User: How can a nanobody grip a site that mixes exposed aromatic rings with acidic side chains? The target is a CDI immunity protein domain-containing protein from Moraxella.

Target: MNTIFNNIDVLDKFSTAKLFFNLVYQDNYFLTVIDYLIDRHGFVSDDIGCVFPDPDSYYEEDHFDGVRFFIGGQELTVSDDEFKNLLYEACEKYNKIHPNYNFFGTEPD

Starting nanobody: QVKLEESGGGLVQAGGSLRLSCAASGRTSDLFGAGWFRQTPGKERELVAAIMMLGSSTHYADSVKGRFTISRDNAKSTVYLQMNSLKPEDTAVYYCAALDIIPREEYWGPGTQVTVSS

Computed backbone of the complex, before any changes:
Amino acid sequence: MNTIFNNIDVLDKFSTAKLFFNLVYQDNYFLTVIDYLIDRHGFVSDDIGCVFPDPDSYYEEDHFDGVRFFIGGQELTVSDDEFKNLLYEACEKYNKIHPNYNFFGTEPD
Amino acid sequence: QVKLEESGGGLVQAGGSLRLSCAASGRTSDLFGAGWFRQTPGKERELVAAIMMLGSSTHYADSVKGRFTISRDNAKSTVYLQMNSLKPEDTAVYYCAALDIIPREEYWGPGTQVTVSS
Repeated sequence: MNTIFNNIDVLDKFSTAKLFFNLVYQDNYFLTVIDYLIDRHGFVSDDIGCVFPDPDSYYEEDHFDGVRFFIGGQELTVSDDEFKNLLYEACEKYNKIHPNYNFFGTEPD
Repeated sequence: QVKLEESGGGLVQAGGSLRLSCAASGRTSDLFGAGWFRQTPGKERELVAAIMMLGSSTHYADSVKGRFTISRDNAKSTVYLQMNSLKPEDTAVYYCAALDIIPREEYWGPGTQVTVSS
């Protein structure tokens, strides 16, 4: 089926994040998830997700640095700059598949 | 902050061409995209063309497809709009805009007048 990131190298440092974007794209949630992540609102569905630290959380595991992607038992935490680059790359690849979509619009959602 | 300034507008006869330039200054390395909007008196601004700053993805309004081309030069922090086969209905103030989405920020130039005489 269609993917955002093609030919992900097994040695790719960002493979978990790229697979996350492929999974949400395949489930037809890509644009909704992008809107969540832009606002630093986590997204979790079944055993996949992208979550942000919460320094006010009661739970110590929420006190991490960066942004965390997970797929089942696989986990990747990236810096905020790496997250921004990954998200922007995902949006660009989405737009190549969907050239009529306008991220620049006044009312994208 | 990002500051945008357009140039290249003016008066041109129908069928002619113009090239608009949008020079960006300030923090430009993290922008998501840039584009051109236009506005005639009494109407809302409409998107004309957009380009993503990563990669080469572009978007055009149906009314300009095949006639206008958006491009960029990242080394000069400049976005261009090549306008060919101009029509009187292309007459408008053209605005350069830049977008960042983390956080969501929009930056606008002051605009440049394009007038296409019949």

Model: Rings generally favor nonpolar cover, while acids need water or polar partners. All structures and outcomes here are computed predictions, with no binding measured. Numbering runs sequentially along each chain. Replaced residues are the nanobody's, and the residues they contact are the target's.

User: What does G35V/M52P do?

Model: In CDR1, Gly35 grazes Phe104; in CDR2, Met52 rests against Cys91, Glu92, Asn95 and Phe103. The mutant ranks far lower, with no reliable pose. Proline may distort the loop, or valine may crowd its surroundings.

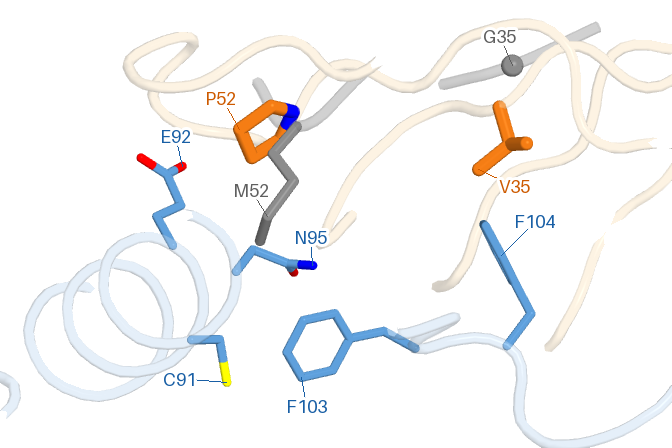
G35V/M52P near target Glu92, Phe103 and Phe104, with old side chains gray, new ones orange and target residues blue. Throughout, dashed lines are the polar contacts of just the one model drawn; the description keeps to bonds found in a majority of the models.

User: And G55E/S56G in CDR2?

Model: Gly55 skims Glu92, which Ser56's backbone hydrogen-bonds. The result is a predicted loss. Gly56 keeps that bond and Glu55 forms salt bridges with Lys93 and Lys96, but repulsion from nearby Glu89 and Glu92 may outweigh them.

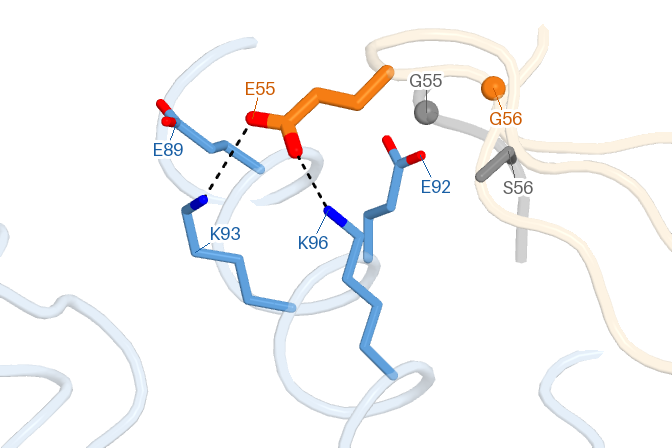
G55E/S56G beside target Glu89, Glu92, Lys93 and Lys96.

User: How about L31R/L54F?

Model: Leu31 brushes Tyr88, while Leu54 lies against Tyr88 and Glu89. This pair is far inferior by the score. No dependable pose emerges, leaving the cause unclear.

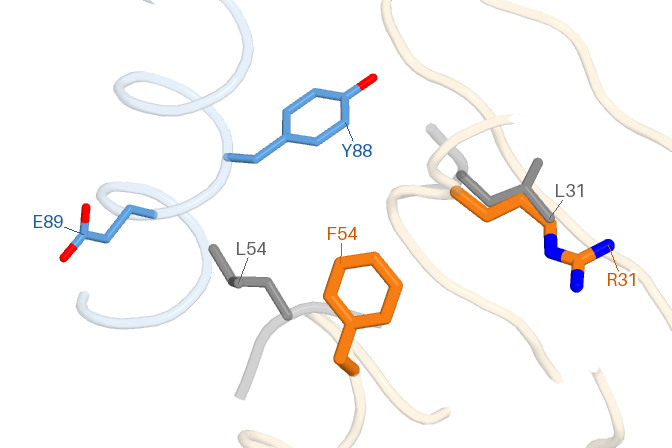
L31R/L54F laid onto the baseline's pose near target Tyr88 and Glu89.

User: What about F32L/G35E?

Model: Phe32 contacts Tyr88, Cys91 and Phe103; Gly35 sits at Phe104's edge. The mutant ranks far worse and cannot be placed with confidence. A charge beside that nonpolar ring could be costly, though either replacement might be responsible.

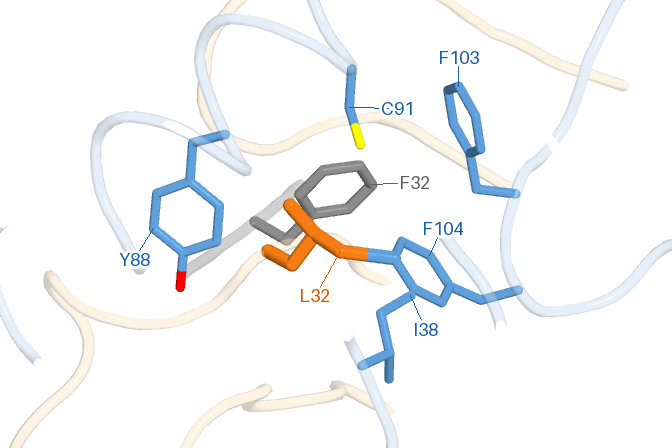
F32L near target Tyr88, Cys91 and Phe103.

User: And G33Y/T58S?

Model: Gly33 has slight contact with Phe104, as Thr58 does with Pro99. The ranking is essentially unchanged, so the baseline stays. Tyr33 meets Asn102, Phe103 and Phe104, but the nanobody's Ile102 loses a backbone hydrogen bond to Tyr88, perhaps offsetting that.

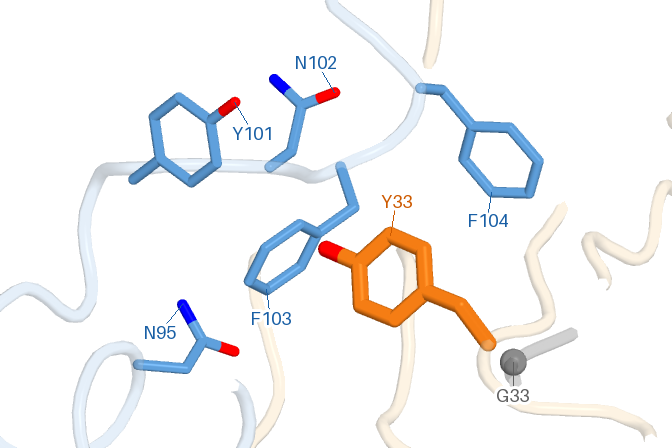
G33Y near target Asn102, Phe103 and Phe104.

User: What happens with S57G/A98G?

Model: Ser57 hydrogen-bonds to Glu92's backbone and side chain and touches Asn95; Ala98, in CDR3, grazes Phe104. This is a poorer predicted binder. Gly57 loses both bonds, and CDR3 loses two to Tyr88, suggesting a looser hold on the target helix.

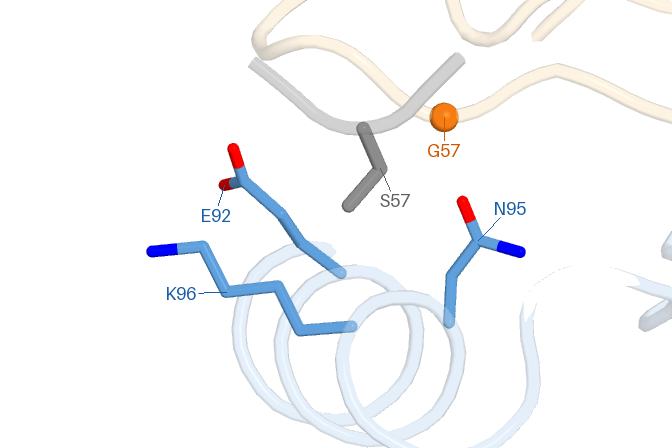
S57G beside target Glu92, Asn95 and Lys96.

User: And A34M/E106K?

Model: Ala34 hardly reaches Phe104, and Glu106 in CDR3 has no lasting contact. The mutant ranks higher and becomes the baseline. Met34 remains peripheral, while Lys106 hydrogen-bonds to Phe104's backbone. Reversing the charge plausibly suits this acidic region, although methionine may also contribute.

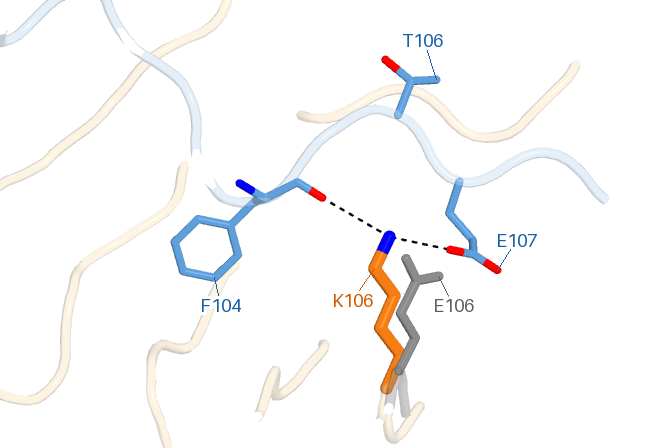
E106K near target Phe104, Thr106 and Glu107.

User: How does I51Y/L54Y fare?

Model: Ile51 skims Phe104, and Leu54 leans on Tyr88 and Glu89. A large predicted loss follows. Tyr51 makes no stable contact, Tyr54 meets Tyr88 and Glu92, and the nanobody's Met52 leaves Cys91, Glu92 and Asn95. The added rings may displace CDR2.

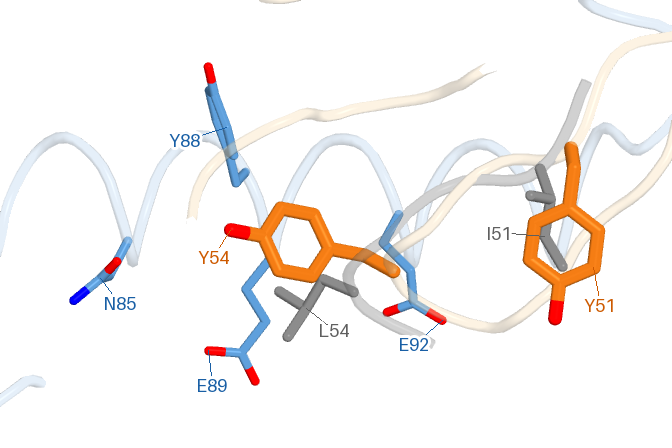
I51Y/L54Y near target Tyr88, Glu89 and Glu92.

User: What about M34F/I101L?

Model: Met34 brushes Phe104; Ile101 in CDR3 contacts Ile38 and Tyr88, with a backbone hydrogen bond to the latter. This mutant is superior by the score, and both replacements carry forward. Their contacts are unchanged, so the cause is uncertain, though the nanobody's Leu99 now reaches Phe103.

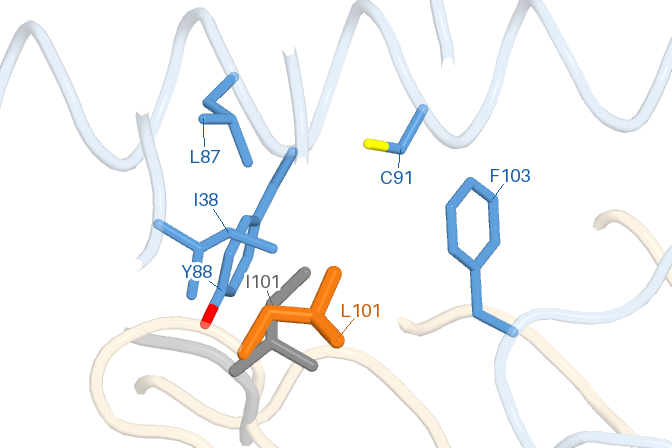
I101L beside target Ile38 and Tyr88.

User: And G35F/A97Y?

Model: Gly35 and Ala97 both touch Phe104 only lightly. The pair ranks much lower, without a credible pose. Every replacement of Gly35 has accompanied a large loss, suggesting little room there, though none occurs alone.

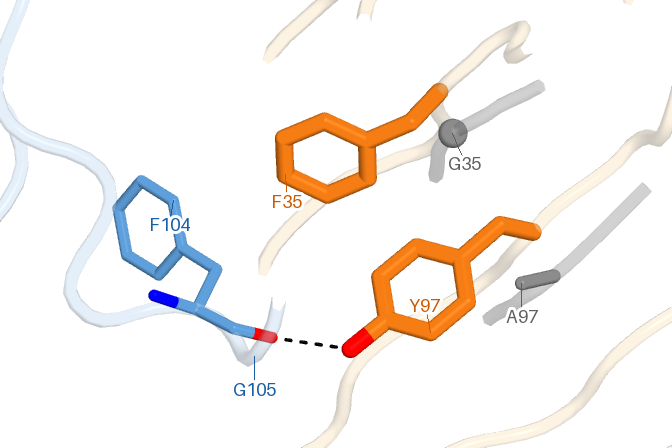
G35F/A97Y near target Phe104 and Gly105.

User: What does F32L/M52F do?

Model: Phe32 lies against Tyr88, Cys91 and Phe103, while Met52 now rests only on Glu92. The mutant is a better predicted binder and the new baseline. Leu32 contacts Tyr88 and Phe104, and Phe52 spans Cys91, Glu92, Asn95, Phe103 and Phe104. The smaller leucine may make room for that ring. F32L's presence here also points toward G35E as the earlier problem.

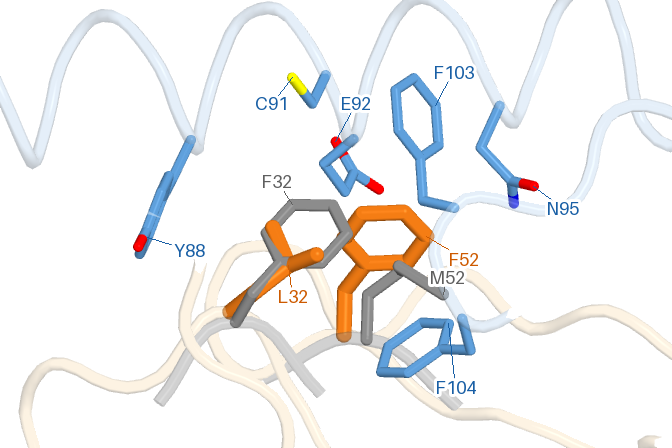
F32L/M52F near target Tyr88, Glu92, Phe103 and Phe104.

User: And L32F/G33R?

Model: Leu32 touches Tyr88 and Phe104, which Gly33 just reaches. This ranks far worse. Phe32 regains its old contacts and Arg33 hydrogen-bonds to Asn95, but the nanobody's Leu47 and Ala50 lose Phe104. Crowding between the two nanobody rings, or charge in a nonpolar patch, could explain it.

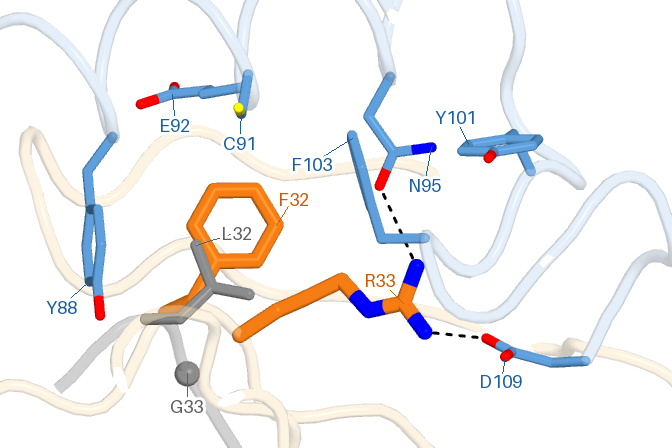
L32F/G33R near target Tyr88, Asn95 and Phe103.

User: How about G33L/S56G?

Model: Gly33 grazes Phe104, and Ser56 now only skims Glu92. The result is a predicted gain, and both replacements stay. Leu33 settles against Phe104, while the backbones of Gly56 and neighboring Gly55 hydrogen-bond to Glu92. Nonpolar cover and a more pliable turn may both help.

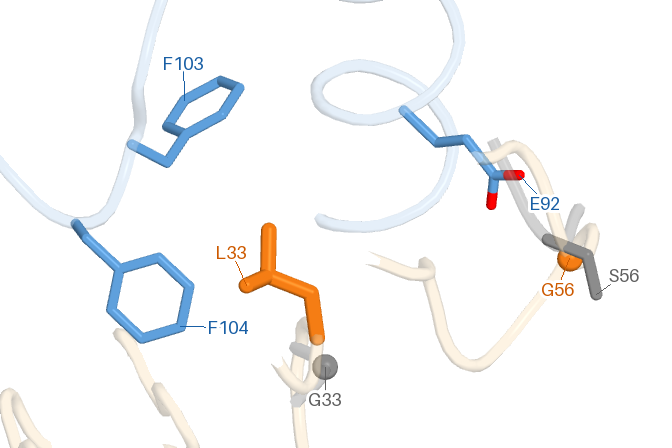
G33L/S56G near target Glu92, Phe103 and Phe104.

User: And L32G/S57K?

Model: Leu32 covers Tyr88 and Phe103; Ser57 hydrogen-bonds to Glu92 and touches Lys96. The mutant is much inferior by the score, with no trustworthy pose. Glycine probably leaves a gap, and the new lysine could repel the target's Lys96.

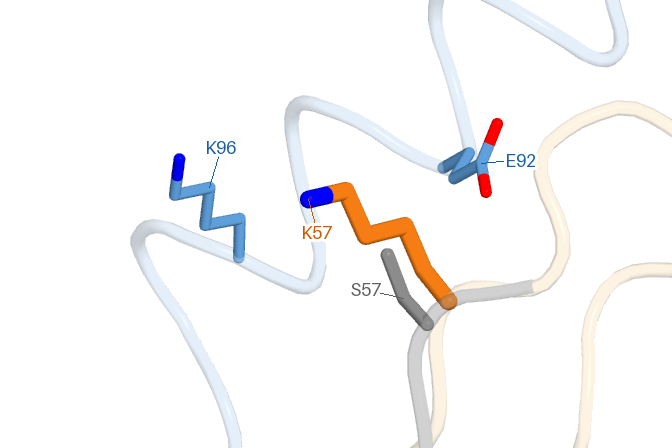
S57K beside target Glu92 and Lys96.

User: What about L32I/R104G?

Model: Leu32 sits on Tyr88 and Phe103. The nanobody's Arg104, in CDR3, forms salt bridges with Asp35, Asp39 and Glu107, hydrogen-bonds to Asp35's backbone and touches Ile38. The predicted loss is large, and the pose is uncertain. Removing those charge pairs is a likely cause, though isoleucine's branching may also matter.

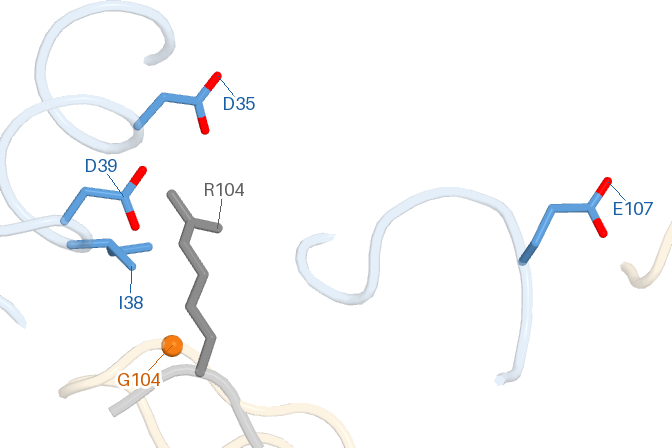
R104G near target Asp35, Asp39 and Glu107.

User: And L33F/R104I?

Model: Leu33 rests on Phe104, while Arg104 engages the same acidic cluster. This is a much poorer predicted binder. Phe33 keeps its contact, and Ile104 touches Ile38 and Pro108 but forms no salt bridges. Both mutants lacking this arginine suggest that its charge matters, though neither isolates it.

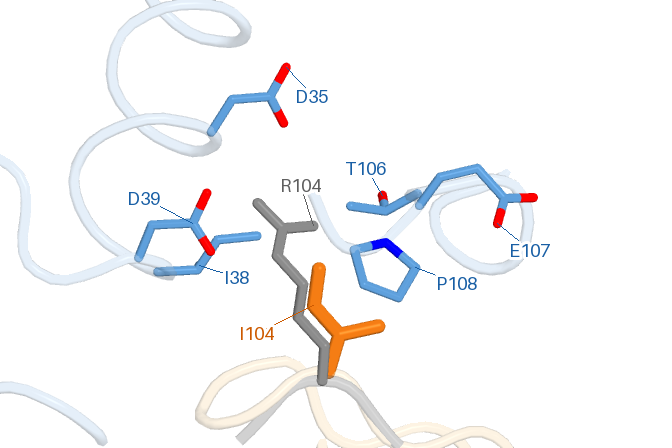
R104I near target Asp35, Ile38, Asp39, Glu107 and Pro108.

User: Which design ranks highest overall?

Model: The one carrying F32L/G33L/A34F/M52F/S56G/I101L/E106K, which ranks far above the start and has a confidently predicted interface.

Final nanobody: QVKLEESGGGLVQAGGSLRLSCAASGRTSDLLLFGWFRQTPGKERELVAAIFMLGGSTHYADSVKGRFTISRDNAKSTVYLQMNSLKPEDTAVYYCAALDLIPREKYWGPGTQVTVSS

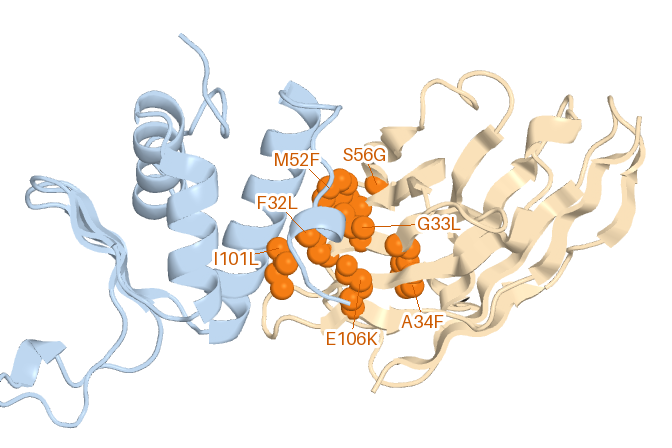
The whole final complex, with the target pale blue, the nanobody pale orange and side chains differing from the start as orange spheres.

User: So what does this target want from a binder?

Model: The predictions favor nonpolar cover for the target's Tyr88, Phe103 and Phe104, supplied by the nanobody's Leu32, Leu33, Phe52, Leu54 and Leu99, with framework Phe37 and Leu47. Its Leu101 and Ile102 cover Ile38 and Tyr88, while Asp100 pairs with Lys84.

For the target's acids, they favor a small turn, Gly55, Gly56 and Ser57, hydrogen-bonding to Glu92. They also favor positive side chains in CDR3: Arg104 facing Asp35, Asp39 and Glu107, and Lys106 facing Asp109.

Since the replacements come in pairs, the warnings are tentative. On the nanobody, the predictions disfavor any side chain at 35, rings at 54, an acid at 55, arginine at 33, and giving up Ser57 or Arg104.